Target, a nuclear transport factor 2 family protein from Streptomycetaceae: MTTATADAGLYGEIQAFYAHHMRLVDDGHIDAWGETFTHDATISNNANPRPAHGRDAIVAVIRRAHAELAARGVQHRHWMGMTTVEPIDEHTVRATSYALLMAVGKDRAPQIDRSTACVDEIVRTEGRWQIRDRRVRHDALPA

Starting design, a 65-residue minibinder: MSEWEERFEVLVEKAKKGEMAPFYDPLELYYVALKSKKLRKPVVELLRKLGFEELAEVVKKLDEQ

A model of the two together, with the target as the first chain:
């Protein structure tokens, strides 16, 4: 395996970014979560013919979804791990992770609702990281 | 009929049947409006009918560019 492996400092920056990014959405800070994407960010998965396009549109849909969860008393926890970080150029990395979406309802055992593999293109601009492209493979969906 | 009109009609039919995917189908409607000015008002109307008020406003902002 040929790896352009990130040094420990860069790896730590990406891990801190993901911890921040996922806590924002899980805690309902949807506008701040949106700021972790570029304006023109794209998200796709293995069942969609075209990627979702644009931060504002993605945020609008996620805010509605989060409000529906909150109305039902459901807490989401995004767990990302097994992360590799590949520098692409001075300001861009490709990060590959497994991601589990845990759902917890009041008085219920935690459930894993999604098992995924995630590939992110993350860009650094003026000292902050933002996701430009997210590709999600949902393990329960056809390839 | 244009590619975008055909895609819009597919989404209209899914909405009538209650078969809209909760994340990607509303965003496909947005993409249709991004690519076709002609379809922006129909997309806004459908999004509002489906309860996607904020996304409908994002579509309306495309006309301000």
């Amino acid at each position: 395996m040929t790896t352009a492996t990130a040094d420990a400092g860069l790896y730590g920056e990406i891990q801190a970014f993901y911890a921040h990014h996922m806590r924002l959405v899980d805690d309902g800070h949807i506008d701040a979560w949106g700021e972790t994407f570029t304006h023109d960010a794209t998200i796709s998965n293995n069942a969609n013919p075209r990627p979702a396009h644009g931060r504002d549109a993605i945020v609008a849909v996620i805010r509605r979804a989060h409000a529906e969860l909150a109305a039902r008393g459901v807490q989401h926890r995004h767990w990302m791990g097994m992360t590799t970080v590949e520098p692409i150029d001075e300001h861009t990395v490709r990060a590959t992770s497994y991601a589990l979406l845990m759902a917890v309802g009041k008085d219920r055992a935690p459930q894993i609702d999604r098992s995924t593999a995630c590939v992110d293109e993350i860009v650094r601009t003026e000292g902050r990281w933002q996701i430009r492209d997210r590709r999600v493979r949902h393990d329960a969906l056809p390839a | 009929m244009s590619e975008w009109e055909e895609r819009f009609e597919v989404l209209v039919e899914k909405a009538k049947k209650g078969e809209m995917a909760p994340f990607y189908d509303p965003l496909e409607l947005y993409y249709v409006a991004l690519k076709s000015k002609k379809l922006r008002k129909p997309v806004v109307e459908l999004l509002r009918k489906l309860g996607f008020e904020e996304l409908a406003e994002v579509v309306k902002k495309l006309d301000e560019q």

The site comprised a target helix (D56 to A65), the strand around S44 and the loop between them, which carries R50. The helix offered small and nonpolar side chains at A57, A60 and V61, flanked by charges at D56, R63 and R64. The binder met this surface mainly with its second and fourth helices.

All structures and binding effects described here were computed, not measured. Each mutant was compared with the baseline, the best design up to that point.

## Mutant 1: L27K

With L27K, binding was predicted to be comparable to the baseline. In the binder's second helix, L27 had rested against target A52, A57, I58 and V61. The lysine instead met target A47, N48 and H138, made a backbone hydrogen bond to N48 and lay near the like charge of R114. The binder had adopted a different pose, so the tie did not show that lysine suited the original patch. The edit was not kept.

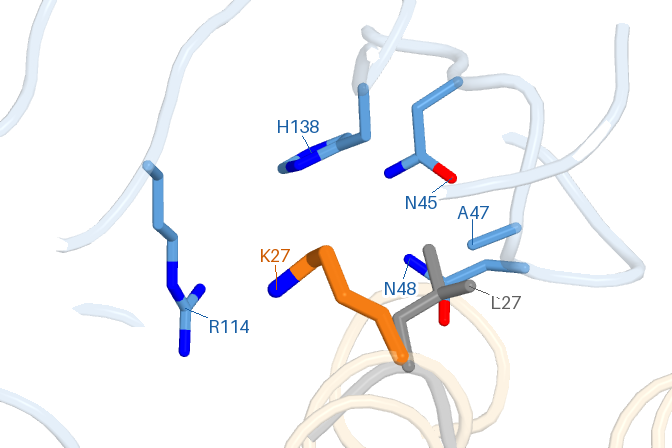
L27K near target N48, R114 and H138, with the old binder laid onto the new pose, the old side chain gray, the new one orange and target residues blue. These views use one predicted model apiece and draw its polar contacts as dashes; the text counts only contacts that most of the models share.

## Mutant 2: L55I

In the L55I mutant, the predicted interaction was greatly weakened. L55, in the binder's fourth helix, had packed against target A57 and A60, whereas the mutant had no reliable pose. Isoleucine is equally large but branches closer to the backbone, which may have suited the helix or this surface poorly.

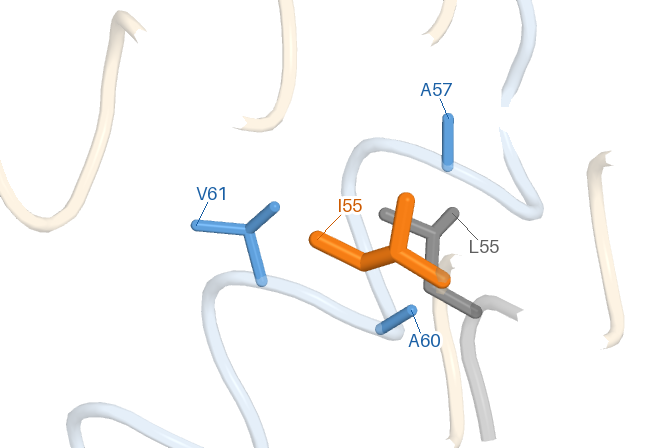
L55I with target A57, A60 and V61.

## Mutant 3: E3L

E3L sharply reduced predicted engagement of the target. E3, in the binder's first helix, had formed a salt bridge with target R50, which leucine cannot do. No dependable pose emerged, leaving it unclear whether the missing charge or the added nonpolar group was responsible.

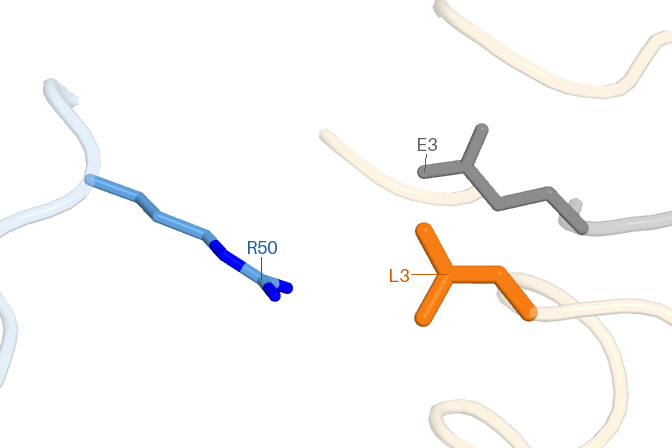
E3L with target R50.

## Mutant 4: Y30M

Relative to the baseline, Y30M weakened the computed association. Both tyrosine and methionine reached target A57 from the binder's second helix, so the contacts did not explain the loss. A rigid ring may have fitted better than a flexible chain.

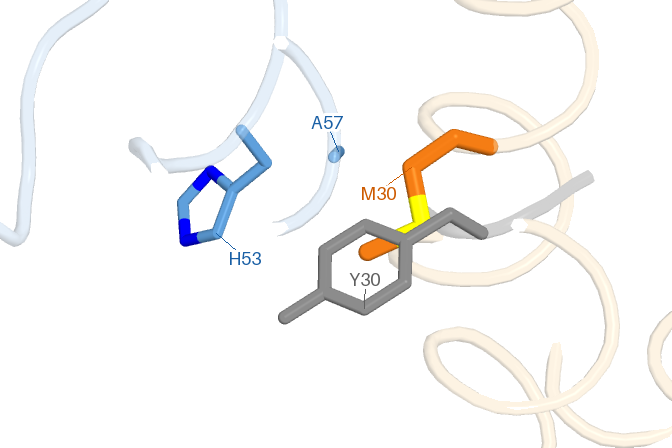
Y30M with target H53 and A57.

## Mutant 5: Y31E

The Y31E mutant was predicted to bind more strongly than the baseline. Y31, also in the second helix, had lain against target R50, while the glutamate only brushed R50, A52 and H53. Binder L27 and Y30 both gained contact with target H53, and L27 left A52. A negative charge near the arginine may have helped, although no salt bridge appeared, as may the new packing on H53. Y31E was carried forward.

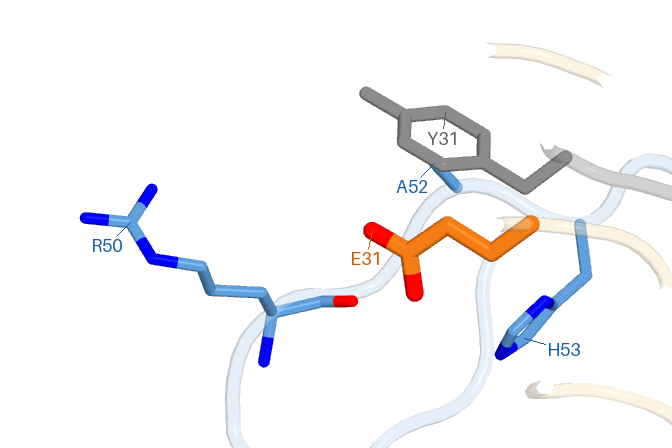
Y31E with target R50, A52 and H53.

## Mutant 6: F23V

Adding F23V improved predicted binding. F23, in the loop before the binder's second helix, had touched target I43, V61 and I62, and valine retained only I62. Meanwhile, binder P26 settled against target V61, and binder Y24 gained S44 and N48 while leaving H138. Removing the bulky ring probably let its neighbors seat better. The baseline became Y31E+F23V.

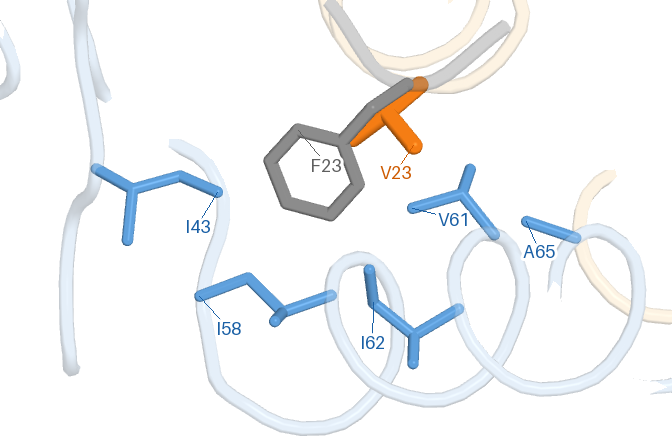
F23V with target I43, V61 and I62.

## Mutant 7: L27Q

In the L27Q mutant, the modeled interaction was much weaker. Binder L27 had been packing against target I43, H53, A57 and V61, with a backbone hydrogen bond to H53. Glutamine kept only V61. Binder V23 gained target V61, and Y24 traded I43, S44 and N48 for packing and a hydrogen bond at H138. In this pose, the largely nonpolar patch seemed a poor home for an amide.

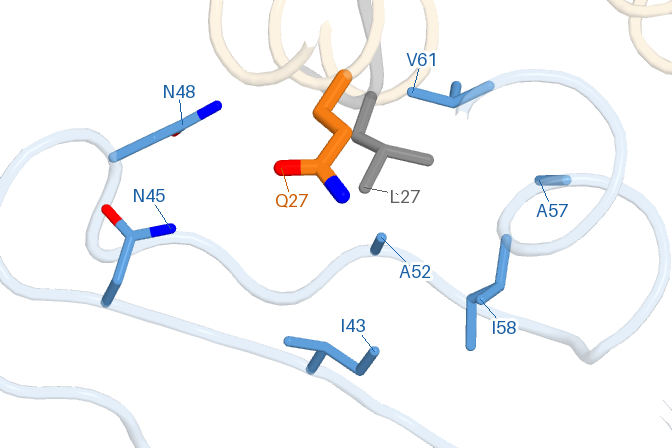
L27Q with target I43, A57 and V61.

## Mutant 8: E3Q

The predicted effect of E3Q on target engagement was negligible. The salt bridge to target R50 disappeared, and glutamine made no lasting contact. The bridge therefore looked dispensable, at least with binder E31 present. Leucine, tried on the earlier baseline, may have suffered more from being nonpolar than from being uncharged. The baseline kept E3.

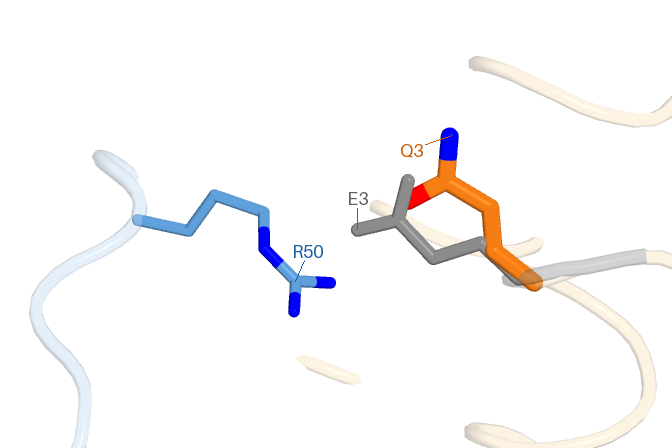
E3Q with target R50.

## Mutant 9: Y30F

Y30F left the computed association about where it had been. Binder Y30 had touched target H53 and A57, and phenylalanine retained only A57. Alongside the methionine result, this suggested that the aromatic ring mattered more than its hydroxyl. The tyrosine stayed.

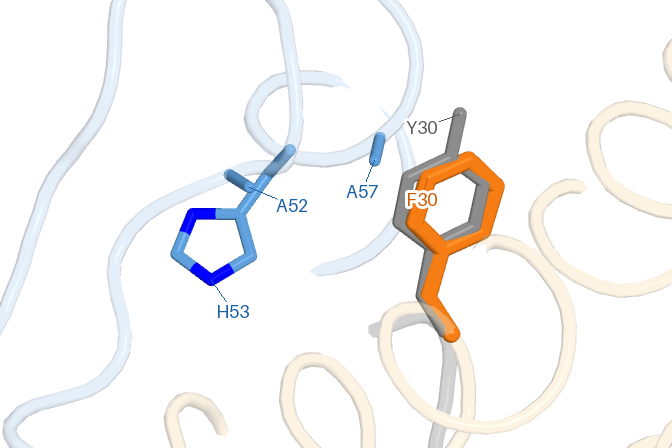
Y30F with target A52, H53 and A57.

## Mutant 10: E54K

The E54K mutant was expected to bind far more weakly than the baseline. E54, in the binder's fourth helix, had packed against target A60 and R63 and formed a salt bridge with R63. The mutant could not be placed with confidence. Lysine would put a positive charge beside that arginine, plausibly replacing attraction with repulsion.

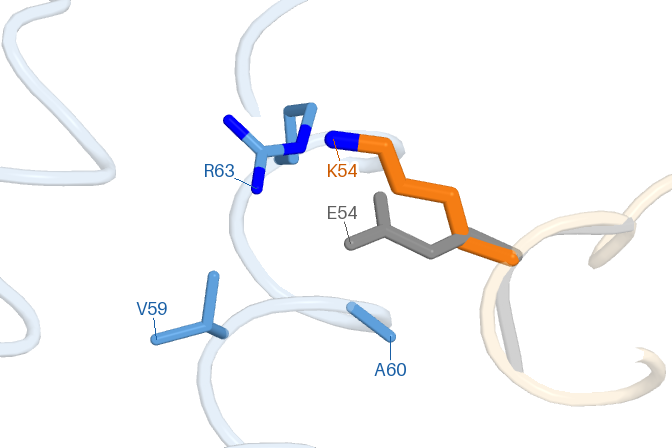
E54K laid onto the earlier design's pose, with target V59, A60 and R63.

## Mutant 11: V23M

With V23M, binding was predicted to be poorer. Methionine kept valine's contact with target I62 and added V61, while binder L34 reached target H53. However, binder P26 lost V61 and Y24 lost S44, undoing contacts that had arrived with F23V. Like phenylalanine, the larger side chain seemed to take space at its neighbors' expense.

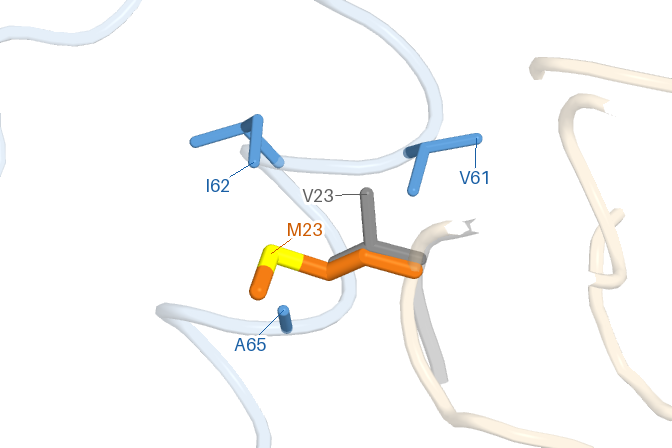
V23M with target V61, I62 and A65.

## Mutant 12: E54D

In the E54D mutant, the computed interaction was severely weakened. Aspartate still touched target A60 and formed the salt bridge with R63, but it no longer packed against that arginine, and binder Y24 lost target S44. Charge alone was apparently insufficient. Glutamate's extra methylene may have allowed both pairing and packing without displacing the binder.

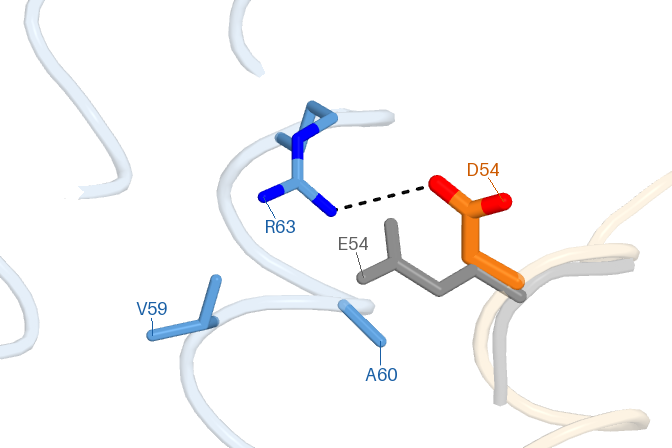
E54D with target V59, A60 and R63.

## Mutant 13: L27M

L27M cut predicted target engagement steeply. Methionine kept target V61 but exchanged I43, H53 and A57 for A52 and I58, losing the backbone hydrogen bond to H53. Binder Y24 left target I43 and S44, although V23 gained V61 and L34 gained H53. Since both polar and nonpolar unbranched replacements had disturbed this pose, leucine's shape probably mattered.

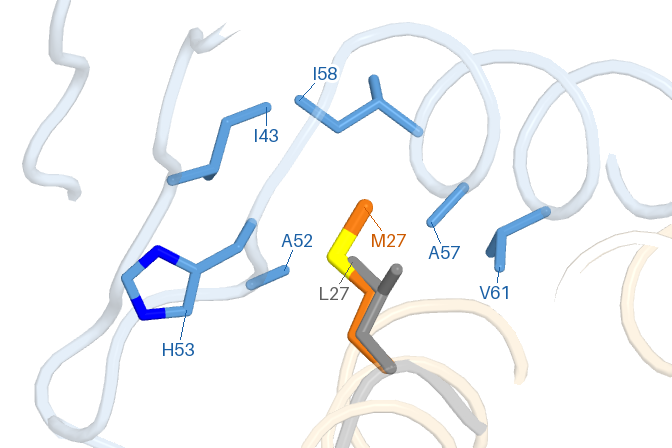
L27M with target I43, H53, A57 and V61.

## Mutant 14: L55M

Relative to the baseline, L55M greatly weakened the predicted association. Binder L55 had by then been touching target V61 as well as A57 and A60, and methionine reached only the alanines. Together with the isoleucine result, this pointed to a need for leucine's particular branching.

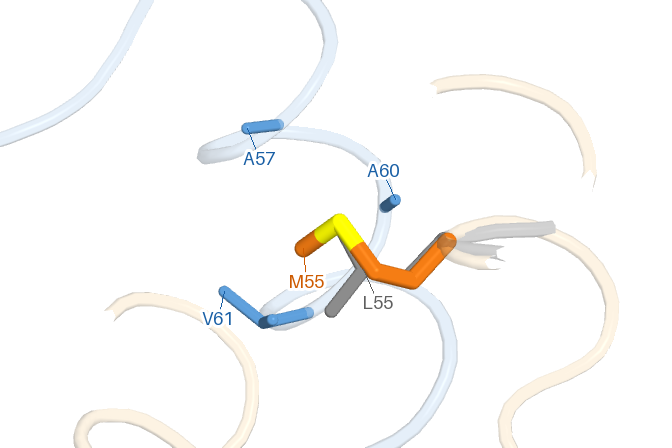
L55M with target A57, A60 and V61.

## Mutant 15: E54V

The hold of the E54V mutant on the target was computed to be far weaker than the baseline's, and no trustworthy pose was found. Short, uncharged valine could not pair with target R63 and probably lacked the reach to pack along it as glutamate had.

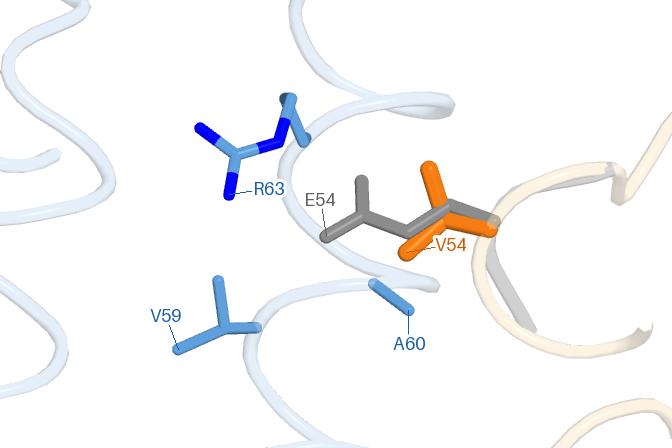
E54V laid onto the earlier design's pose, with target V59, A60 and R63.

## Mutant 16: L50R

With L50R, binding was predicted to be much poorer, and the pose was uncertain. L50, in the binder's third helix, had contacted target R64 through a backbone hydrogen bond, which arginine could also make in principle. The contacts thus gave no clear explanation. The edit may have disturbed the binder's own packing or brought positive charge too near R64.

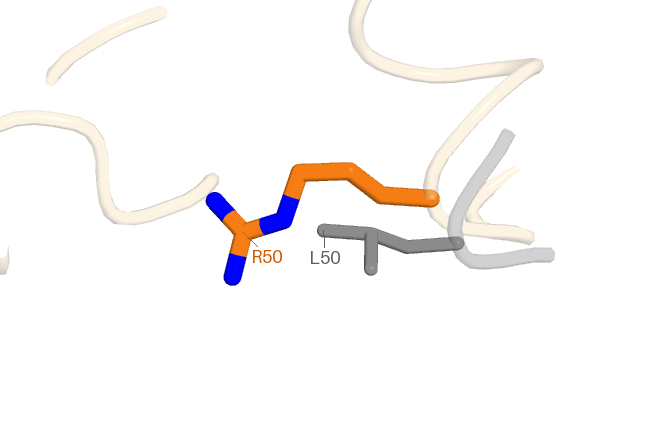
L50R, with no target residue close enough to be drawn.

## Mutant 17: E54Q

In the E54Q mutant, the predicted interaction was drastically weakened, with no convincing pose. Glutamine has glutamate's length but cannot form its salt bridge with target R63. Read alongside aspartate, this suggested that binder position 54 needed both the reach and the negative charge.

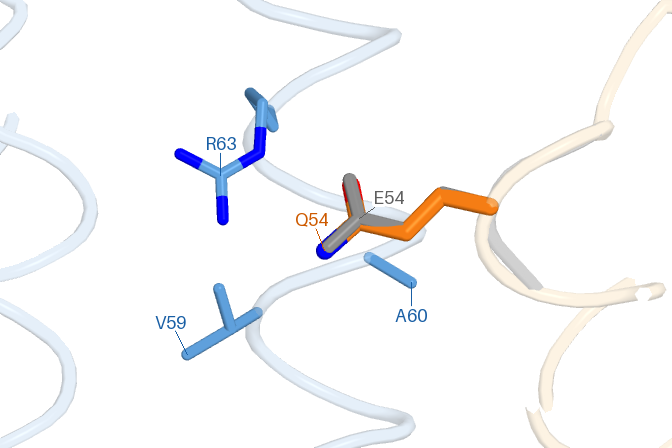
E54Q laid onto the earlier design's pose, with target V59, A60 and R63.

## What the predictions favored

The best design was Y31E+F23V, which had a confidently modeled interface and was predicted to bind far better than the starting design.

Final sequence: MSEWEERFEVLVEKAKKGEMAPVYDPLELYEVALKSKKLRKPVVELLRKLGFEELAEVVKKLDEQ

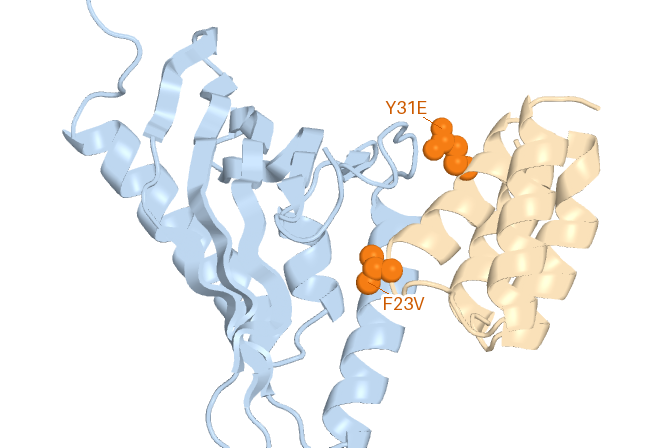
The whole final complex, with the target pale blue, the binder pale orange and the side chains changed from the start as orange spheres.

The predictions favored leucines at binder positions 27 and 55, covering the nonpolar surface around target A57 and V61, and glutamate at 54, both pairing with and packing against target R63. They also favored keeping binder L50, whose backbone joined that of G51 in hydrogen bonding to target R64.

Around this core, they preferred a small nonpolar residue at binder position 23, apparently leaving room for Y24 against the target strand and P26 against V61. Position 30 did best with an aromatic ring over target A57, and 31 with glutamate rather than tyrosine near the target's R50 loop. Position 3 accepted glutamate or glutamine.

The changes to avoid, on these predictions, were bulk at binder position 23, leucine at 3, methionine at 30, arginine at 50, and any loss of length or negative charge at 54. Even conservative swaps of the leucines at 27 and 55 were costly, suggesting that this target rewarded exact shape as well as matching chemistry.